# Nanobody substitutions against a putative aldolase

The target was a putative 4-hydroxy-4-methyl-2-oxoglutarate aldolase. Its site spanned helices, strands and loops, and mixed hydrophobic side chains with charged ones.

Target sequence: MLKQFEGLSTPLVADACVRLGVGVRVAPVGVAAVTAGARVAGRVLPVRHYGSVDVFLEVYGAARDGDVLVIDNGGRTDEACIGDLAVLEARAAGVAGIVVWGLHRDTPELVEIGLPVFSYGALPLGPLRLDGREPEALVSARVGPHLVTAGDVVFADADGVLFVPADRAEEVLETAAGIARTERAQAERIAAGDTLRGQTRFDEYLELRAARPGYSFRQHLRTVGGAIEE

Starting nanobody (VHH): EVQLLESGGGEVQPGGSLRLSCAASGFTKKIVFMSWYRQAPGKQREWVSTIYDSGYILYAESVKGRFTISRDNAKNTLYLQMSSLRAEDTAVYYCAAFSRDDSTTDEDEYWGQGTLVTVKP

Folding the sequences together gives this model.
């Protein structure tokens, strides 16, 4: 799974999902890697973290190497639920990365540790209380409007975070790789001067559109041979 | 229409065993996971166990080693085998299912009506 994501991106995975009719569950805008350029993909290891370290430590009983810890702190902006010691502990448990619906702290330490961490920002204040464990603490995690579970995989990079059902992930990654090859080939053509306007004969399209009300760009692309992928 | 129908509840002596069943029907979306919950009189509903469509299983700490969740895919039936029952296990037990449409991401949660388990003194 992680190897197949090498050389791909979350936009490519999202495009593959659209092509395949797989619903795209994207973490809300604002999530970012703590370390610039960090990337991760893996099986979701969900946890609902409501200010209690014991729930976080408990999740290791379910952890497998390469899992991505997905922490639901309710999207709170008044505390940071993850810091350097929790990240070190996750790495020691074989977790490949962390995605937080909430905030982090200890930014310089997290960068030095080097485990991929994605969060909605930094805040110096940790939890001020110890809350009781929610009954479903390990069953699922909410990330914005999306409920994610151990039946999901997560992909994260500079463009954000998204989730795909695990039983569709291989197909999605294969399709994304195909899209990447097509886009790389197109990028080389454009860089060499073979522009999209030229490939589509766009000036001809404009002439035909002016002469024929209702002539669409879609009709035009069919006559040119589909140089642009939809 | 979606239905979850629990059965198998009853009275049992301490240390005894019961097997609960939940027949699921009418689902048009993928069942992502199914769970057992319980609610004792005057208490909040408590999560007991969850099984995912992959076969992955979780248990509440209070029931580990005594309860076993399983699913028969051919019969689309969820089970809870309960052993070493104690007075604090007395509750109405509910079956729940979480489903999601892979294409639209629409989520639904369904609950059964419950089945009563009473552990006698």

The site included target Leu138, Val139, Leu147 and Thr149, along with acidic Asp152 and Asp167 and basic Arg25, Arg43 and Arg64. Numbering is sequential along each chain and follows no antibody scheme.

Every structure and binding effect described here was computed rather than measured. Each trial made one substitution in the nanobody and compared it with the reference, the best design up to that point.

## Trial 1: Leu58Phe

In the Leu58Phe variant, predicted recognition of the target was poorer. Both side chains at this CDR2 position lay against target Leu138 and Val139, but binder Phe33 traded target Val139 for Leu147. The larger ring may have disturbed neighboring packing. The starting design remained the reference.

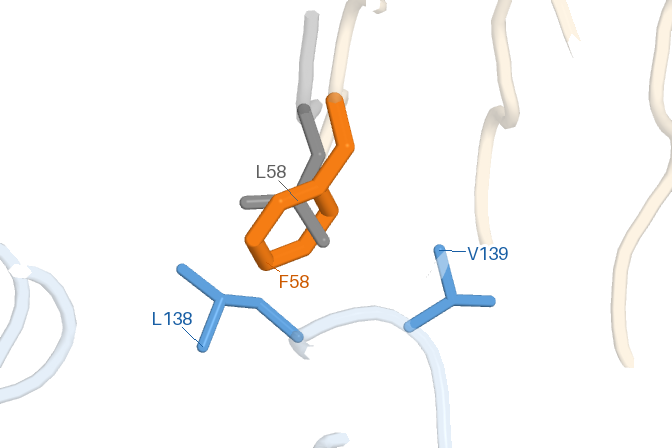
Leu58Phe, with the old side chain in gray, the new one in orange, and target Leu138 and Val139 in blue. Here and below, any dashes link polar atoms that lie close in one sampled model; some don't hold up in repeat predictions, and the text doesn't count them.

## Trial 2: Phe98Trp

Applied to this binder, Phe98Trp was predicted to be detrimental to binding. Either ring at this CDR3 position rested on target Leu147, so the contacts did not explain the decline. Phenylalanine was kept.

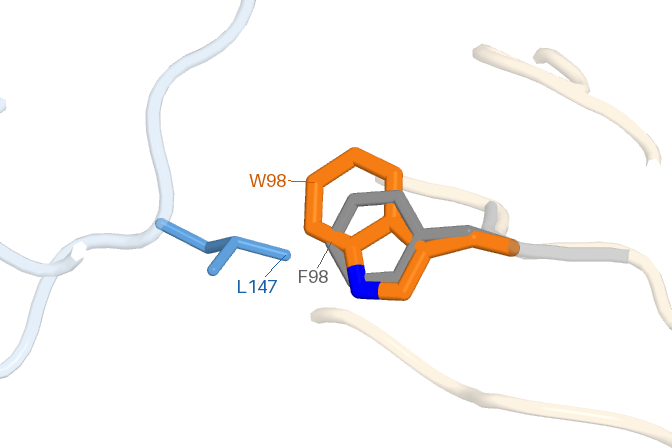
Phe98Trp beside target Leu147.

## Trial 3: Glu107Trp

The prediction marked Glu107Trp as probably a far worse binder. In CDR3, Glu107 had formed a salt bridge with target Arg142 and a hydrogen bond to the backbone of target Leu147. Tryptophan replaced both with packing against Leu147, while binder Phe98 lost its contact there, perhaps crowded out. Glutamate stayed.

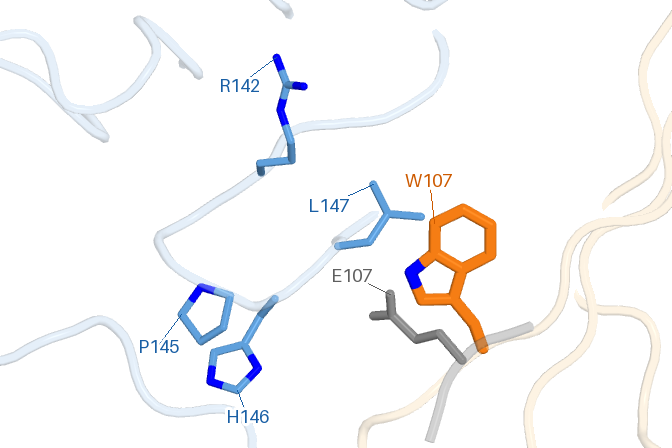
Glu107Trp with target Arg142, Pro145, His146 and Leu147.

## Trial 4: Lys30Val

With Lys30Val, modelled recognition of the target was poorer. Lys30 in CDR1 had made a salt bridge with target Asp167, whereas the short, uncharged valine found no lasting partner. Losing that charge pair was the likely cost, and lysine was retained.

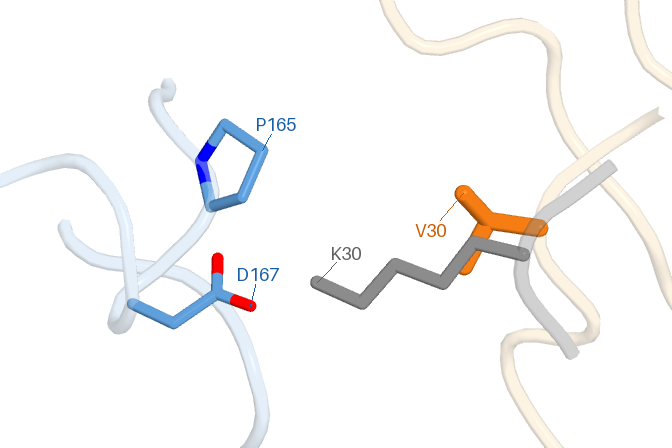
Lys30Val near target Pro165 and Asp167.

## Trial 5: Tyr56Trp

Tyr56Trp was predicted to be roughly neutral for binding. This CDR2 residue kept its contact with target Ala150, and the larger ring also reached target Leu45 and Pro46. The added packing brought no clear advantage, so the reference stood.

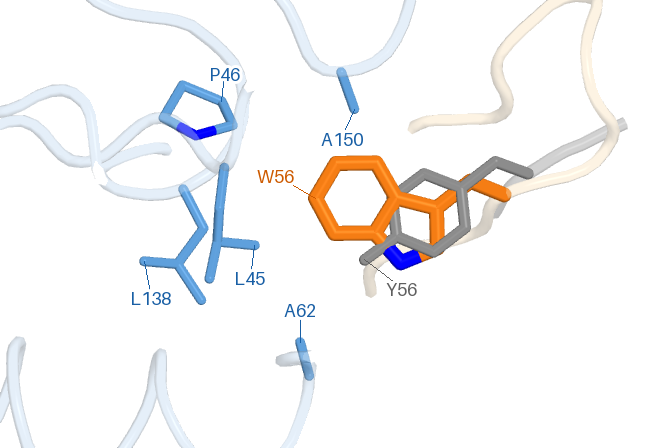
Tyr56Trp among target Leu45, Pro46, Ala62, Leu138 and Ala150.

## Trial 6: Asp102Asn

Asp102Asn was computed to be a probable loss for binding. Asparagine preserved this CDR3 residue's backbone hydrogen bond with target Gly23 and removed a negative charge near target Asp167. However, binder Arg100 lost its salt bridge to target Asp152, which may have outweighed any relief of repulsion. Aspartate was kept.

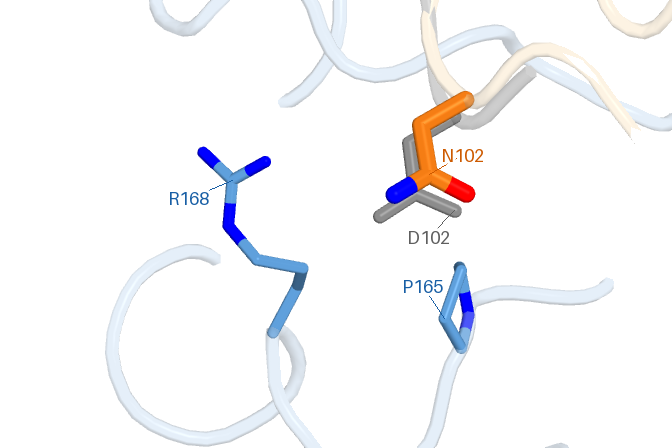
Asp102Asn near target Pro165 and Arg168.

## Trial 7: Arg100Asp

In the Arg100Asp variant, predicted recognition was far poorer. Arg100 in CDR3 had paired with target Asp152, hydrogen-bonded to the backbone of target Leu147, and lain against target Arg25 despite their like charges. The variant could not be placed reliably on the target and was dropped. A short acid would plausibly lose both bonds and repel Asp152.

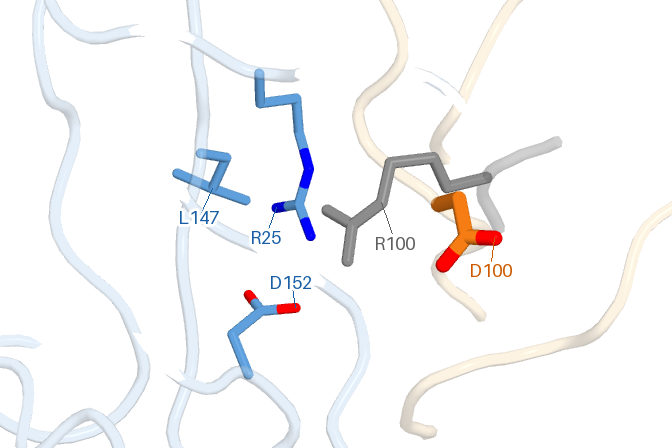
Arg100Asp laid onto the reference's pose, with target Arg25, Leu147 and Asp152.

## Trial 8: Phe33Glu

Phe33Glu was predicted to be highly detrimental to binding. The CDR1 ring had covered target Val139 and Thr149, and with glutamate no dependable arrangement of the complex emerged. A carboxylate is costly to bury and probably suited this largely nonpolar patch poorly. Phenylalanine stayed.

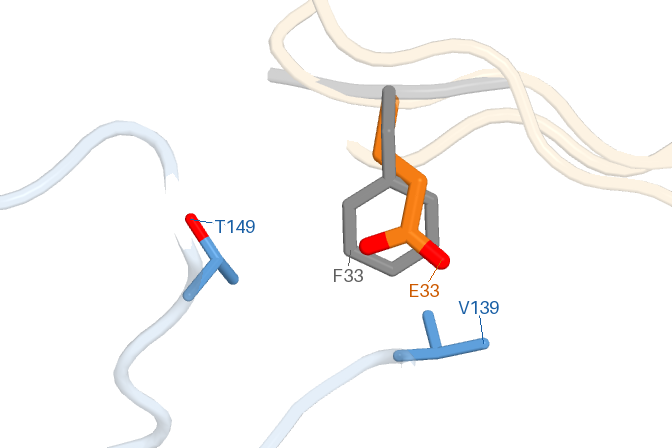
Phe33Glu superimposed on the reference's pose, with target Val139 and Thr149.

## Trial 9: Arg100Tyr

By prediction, Arg100Tyr was probably a much weaker binder. Its position on the target was too uncertain to assign contacts. Tyrosine offered bulk and a hydrogen-bonding group but no positive charge for target Asp152, suggesting that size and polarity could not stand in for arginine. The reference was unchanged.

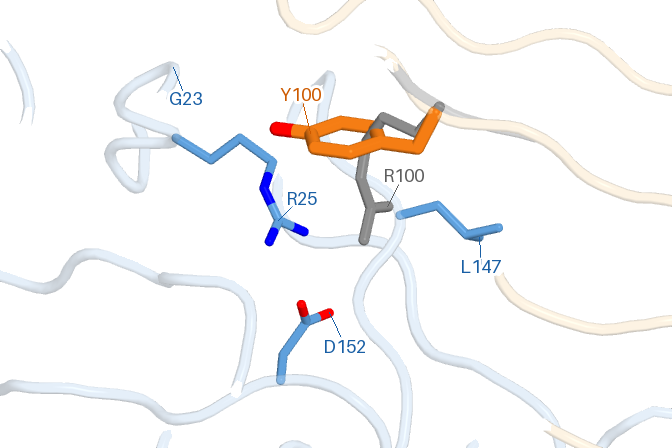
Arg100Tyr laid onto the reference's pose, with target Gly23, Arg25, Leu147 and Asp152.

## Trial 10: Asp53Asn

In the Asp53Asn variant, predicted recognition of the target was better. Asp53 in CDR2 had held a negative charge close to target Asp167, whereas the similarly sized, neutral asparagine only grazed it. Relief of repulsion was the likely benefit, even though binder Tyr37 lost its hydrogen bond to target Glu136 and binder Leu58 loosened from target Leu138. This variant became the reference.

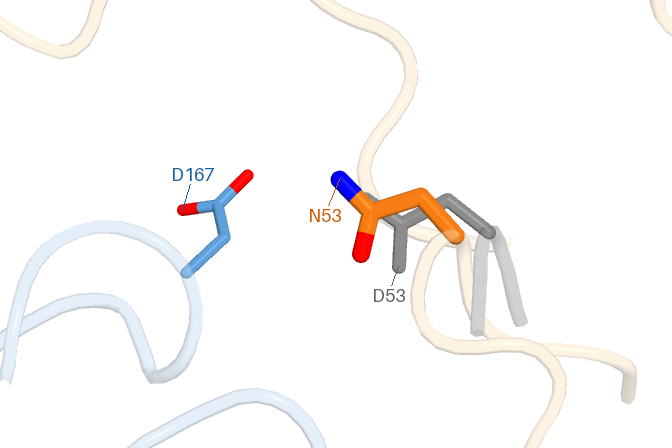
Asp53Asn beside target Asp167.

## Trial 11: Arg100Glu

Applied to the new reference, Arg100Glu was predicted to be very harmful to binding. Arginine's bonds to target Asp152 and Leu147 gave way to a complex with no well-defined geometry. Glutamate reaches farther than aspartate, but presumably posed the same charge conflict with Asp152. Arginine was retained.

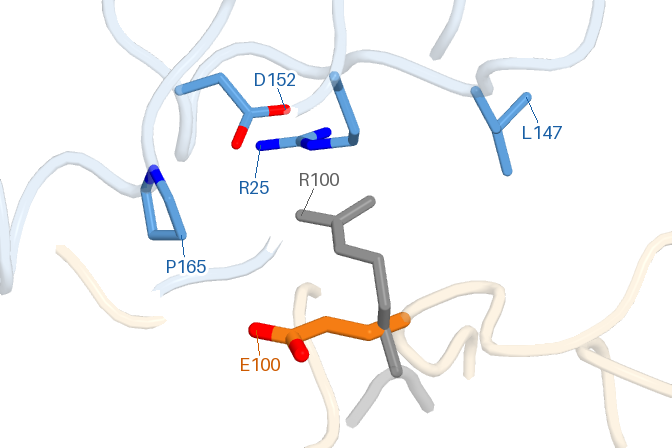
Arg100Glu with target Arg25, Leu147, Asp152 and Pro165.

## Trial 12: Arg100Asp

The prediction marked Arg100Asp, now alongside Asn53, as probably a far worse binder. Again the variant had no reliable placement and was set aside. Removing the acid at binder position 53 apparently did not make up for losing arginine's contacts.

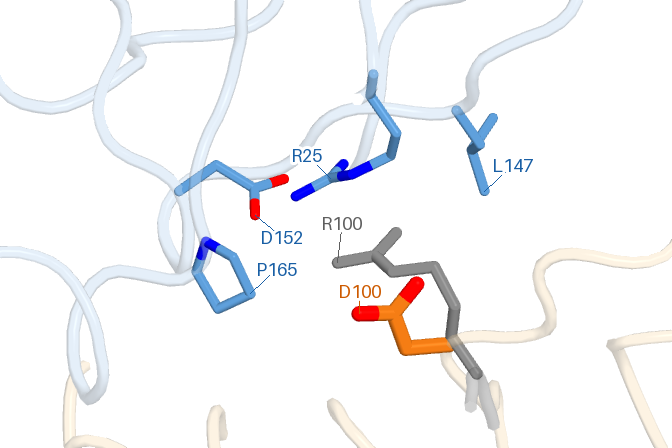
Arg100Asp overlaid on the reference's pose, with target Arg25, Leu147, Asp152 and Pro165.

## Trial 13: Leu58Ile

With Leu58Ile, modelled recognition was better. In this reference, leucine only brushed target Ala62 and Leu138, and isoleucine added a light touch on Val139. Binder framework residue Trp47 gained packing against target Leu138, while binder Glu107 lost its salt bridge to target Arg142. Branching closer to the backbone may have improved the local fit without phenylalanine's bulk. This variant, carrying Asn53 and Ile58, became the reference.

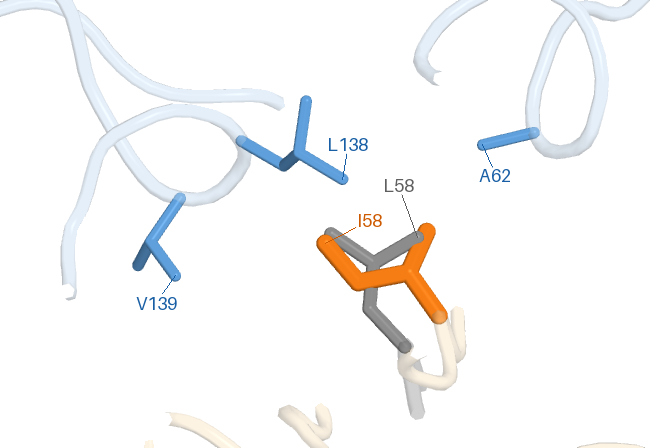
Leu58Ile with target Ala62, Leu138 and Val139.

## Trial 14: Tyr56Arg

Tyr56Arg was predicted to be strongly detrimental to binding. By now, Tyr56 lay against target Arg43, Arg64 and Ala150 and hydrogen-bonded to the backbone of Ala62. Arginine kept that bond and gained a salt bridge with target Asp67, but brought positive charge close to Arg43 and Arg64. Repulsion or loss of the ring probably dominated, consistent with the earlier tolerance of tryptophan. Tyrosine stayed.

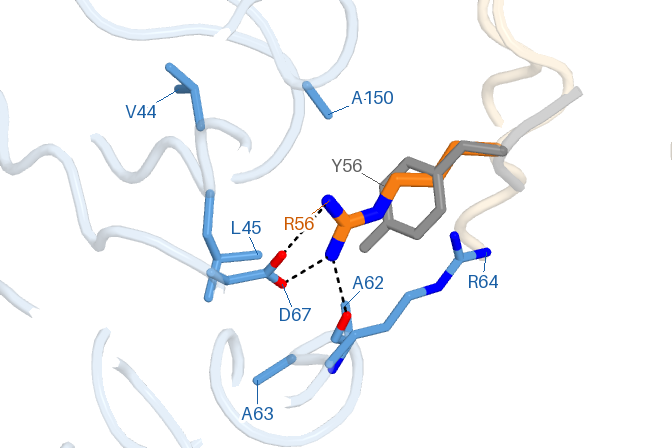
Tyr56Arg among target residues including Ala62, Arg64, Asp67 and Ala150.

## Trial 15: Glu107Phe

As computed, Glu107Phe was probably a much poorer binder. Glutamate only skimmed target Leu147 in this reference, so a lost salt bridge could not explain the result. Phenylalanine settled against target Leu147 and Thr149, while binder Phe98 lost its packing and binder Arg100 its hydrogen bond at Leu147. Like tryptophan, the ring seemed to displace useful neighbors, and it was not adopted.

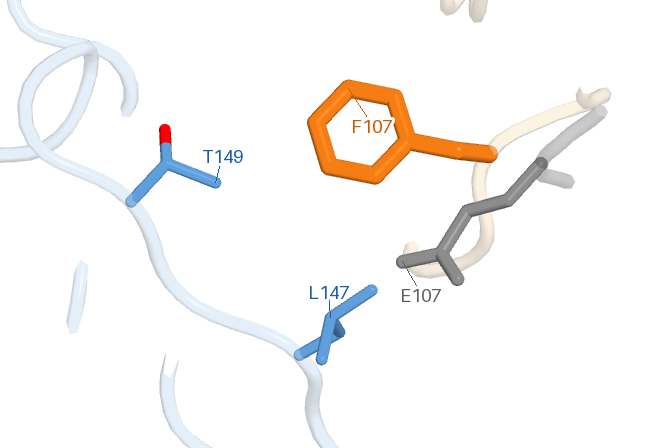
Glu107Phe beside target Leu147 and Thr149.

## Trial 16: Asn53Leu

In the Asn53Leu variant, predicted recognition was intact but no better. Leucine, like asparagine, made only glancing contact with target Asp167. Their similar outcomes suggested that the absence of negative charge mattered more than the amide itself. Asparagine remained.

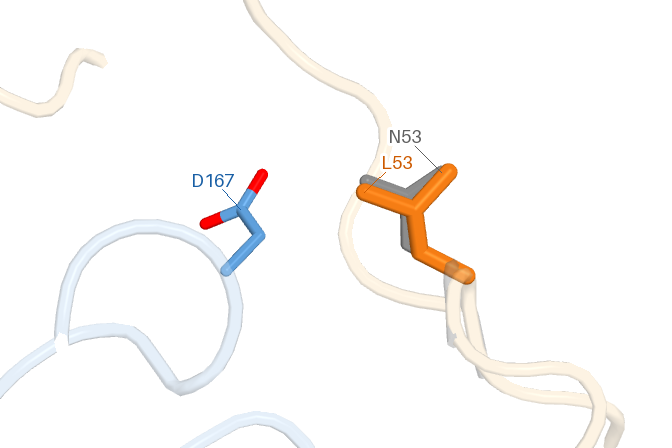
Asn53Leu beside target Asp167.

## Trial 17: Tyr52Pro

Applied to this binder, Tyr52Pro was predicted to impair binding severely. Tyr52 in CDR2 had hydrogen-bonded to the backbone of target Val139 and rested on Thr149 and Ala150. Proline made no persistent contact, and binder Trp47 and Tyr56 lost their packing on target Leu138 and Ala150, respectively. Its constrained backbone may also have distorted the loop. Tyrosine was kept.

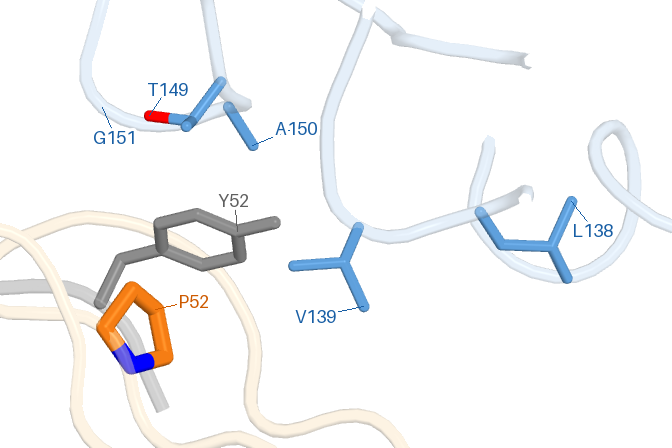
Tyr52Pro with target Leu138, Val139, Thr149, Ala150 and Gly151.

## The design with Asp53Asn and Leu58Ile

The best design overall was the reference from trial 13, which carried Asp53Asn and Leu58Ile. It was predicted to bind far better than the start, and its interface was modelled with confidence.

Final sequence: EVQLLESGGGEVQPGGSLRLSCAASGFTKKIVFMSWYRQAPGKQREWVSTIYNSGYIIYAESVKGRFTISRDNAKNTLYLQMSSLRAEDTAVYYCAAFSRDDSTTDEDEYWGQGTLVTVKP

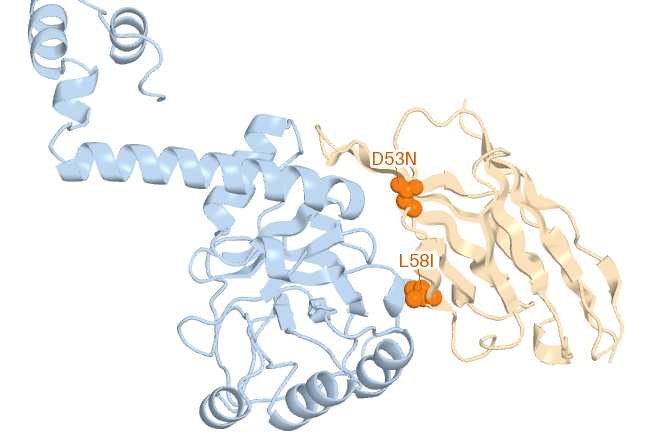
The whole complex, with the target in pale blue, the binder in pale orange, and the Asp53Asn and Leu58Ile side chains as orange spheres.

## What the target wanted from a binder

The predictions favored arginine at binder position 100, reaching target Asp152 and the Leu147 backbone, and lysine at position 30, paired with target Asp167. Aromatic binder residues carried much of the packing: Phe33, Trp47 and Tyr52 around target Val139 and Thr149, and Phe98 on target Leu147. They also favored an uncharged aromatic at binder position 56, a neutral residue at 53, isoleucine at 58, and keeping Asp102 and Glu107.

Among binder positions, the predictions disfavored acids at 33, 53 and 100, tyrosine at 100, valine at 30, arginine at 56 and proline at 52. They likewise argued against added aromatic bulk at 58, 98 and 107, most strongly at 107, where new packing came with the loss of neighboring contacts on target Leu147.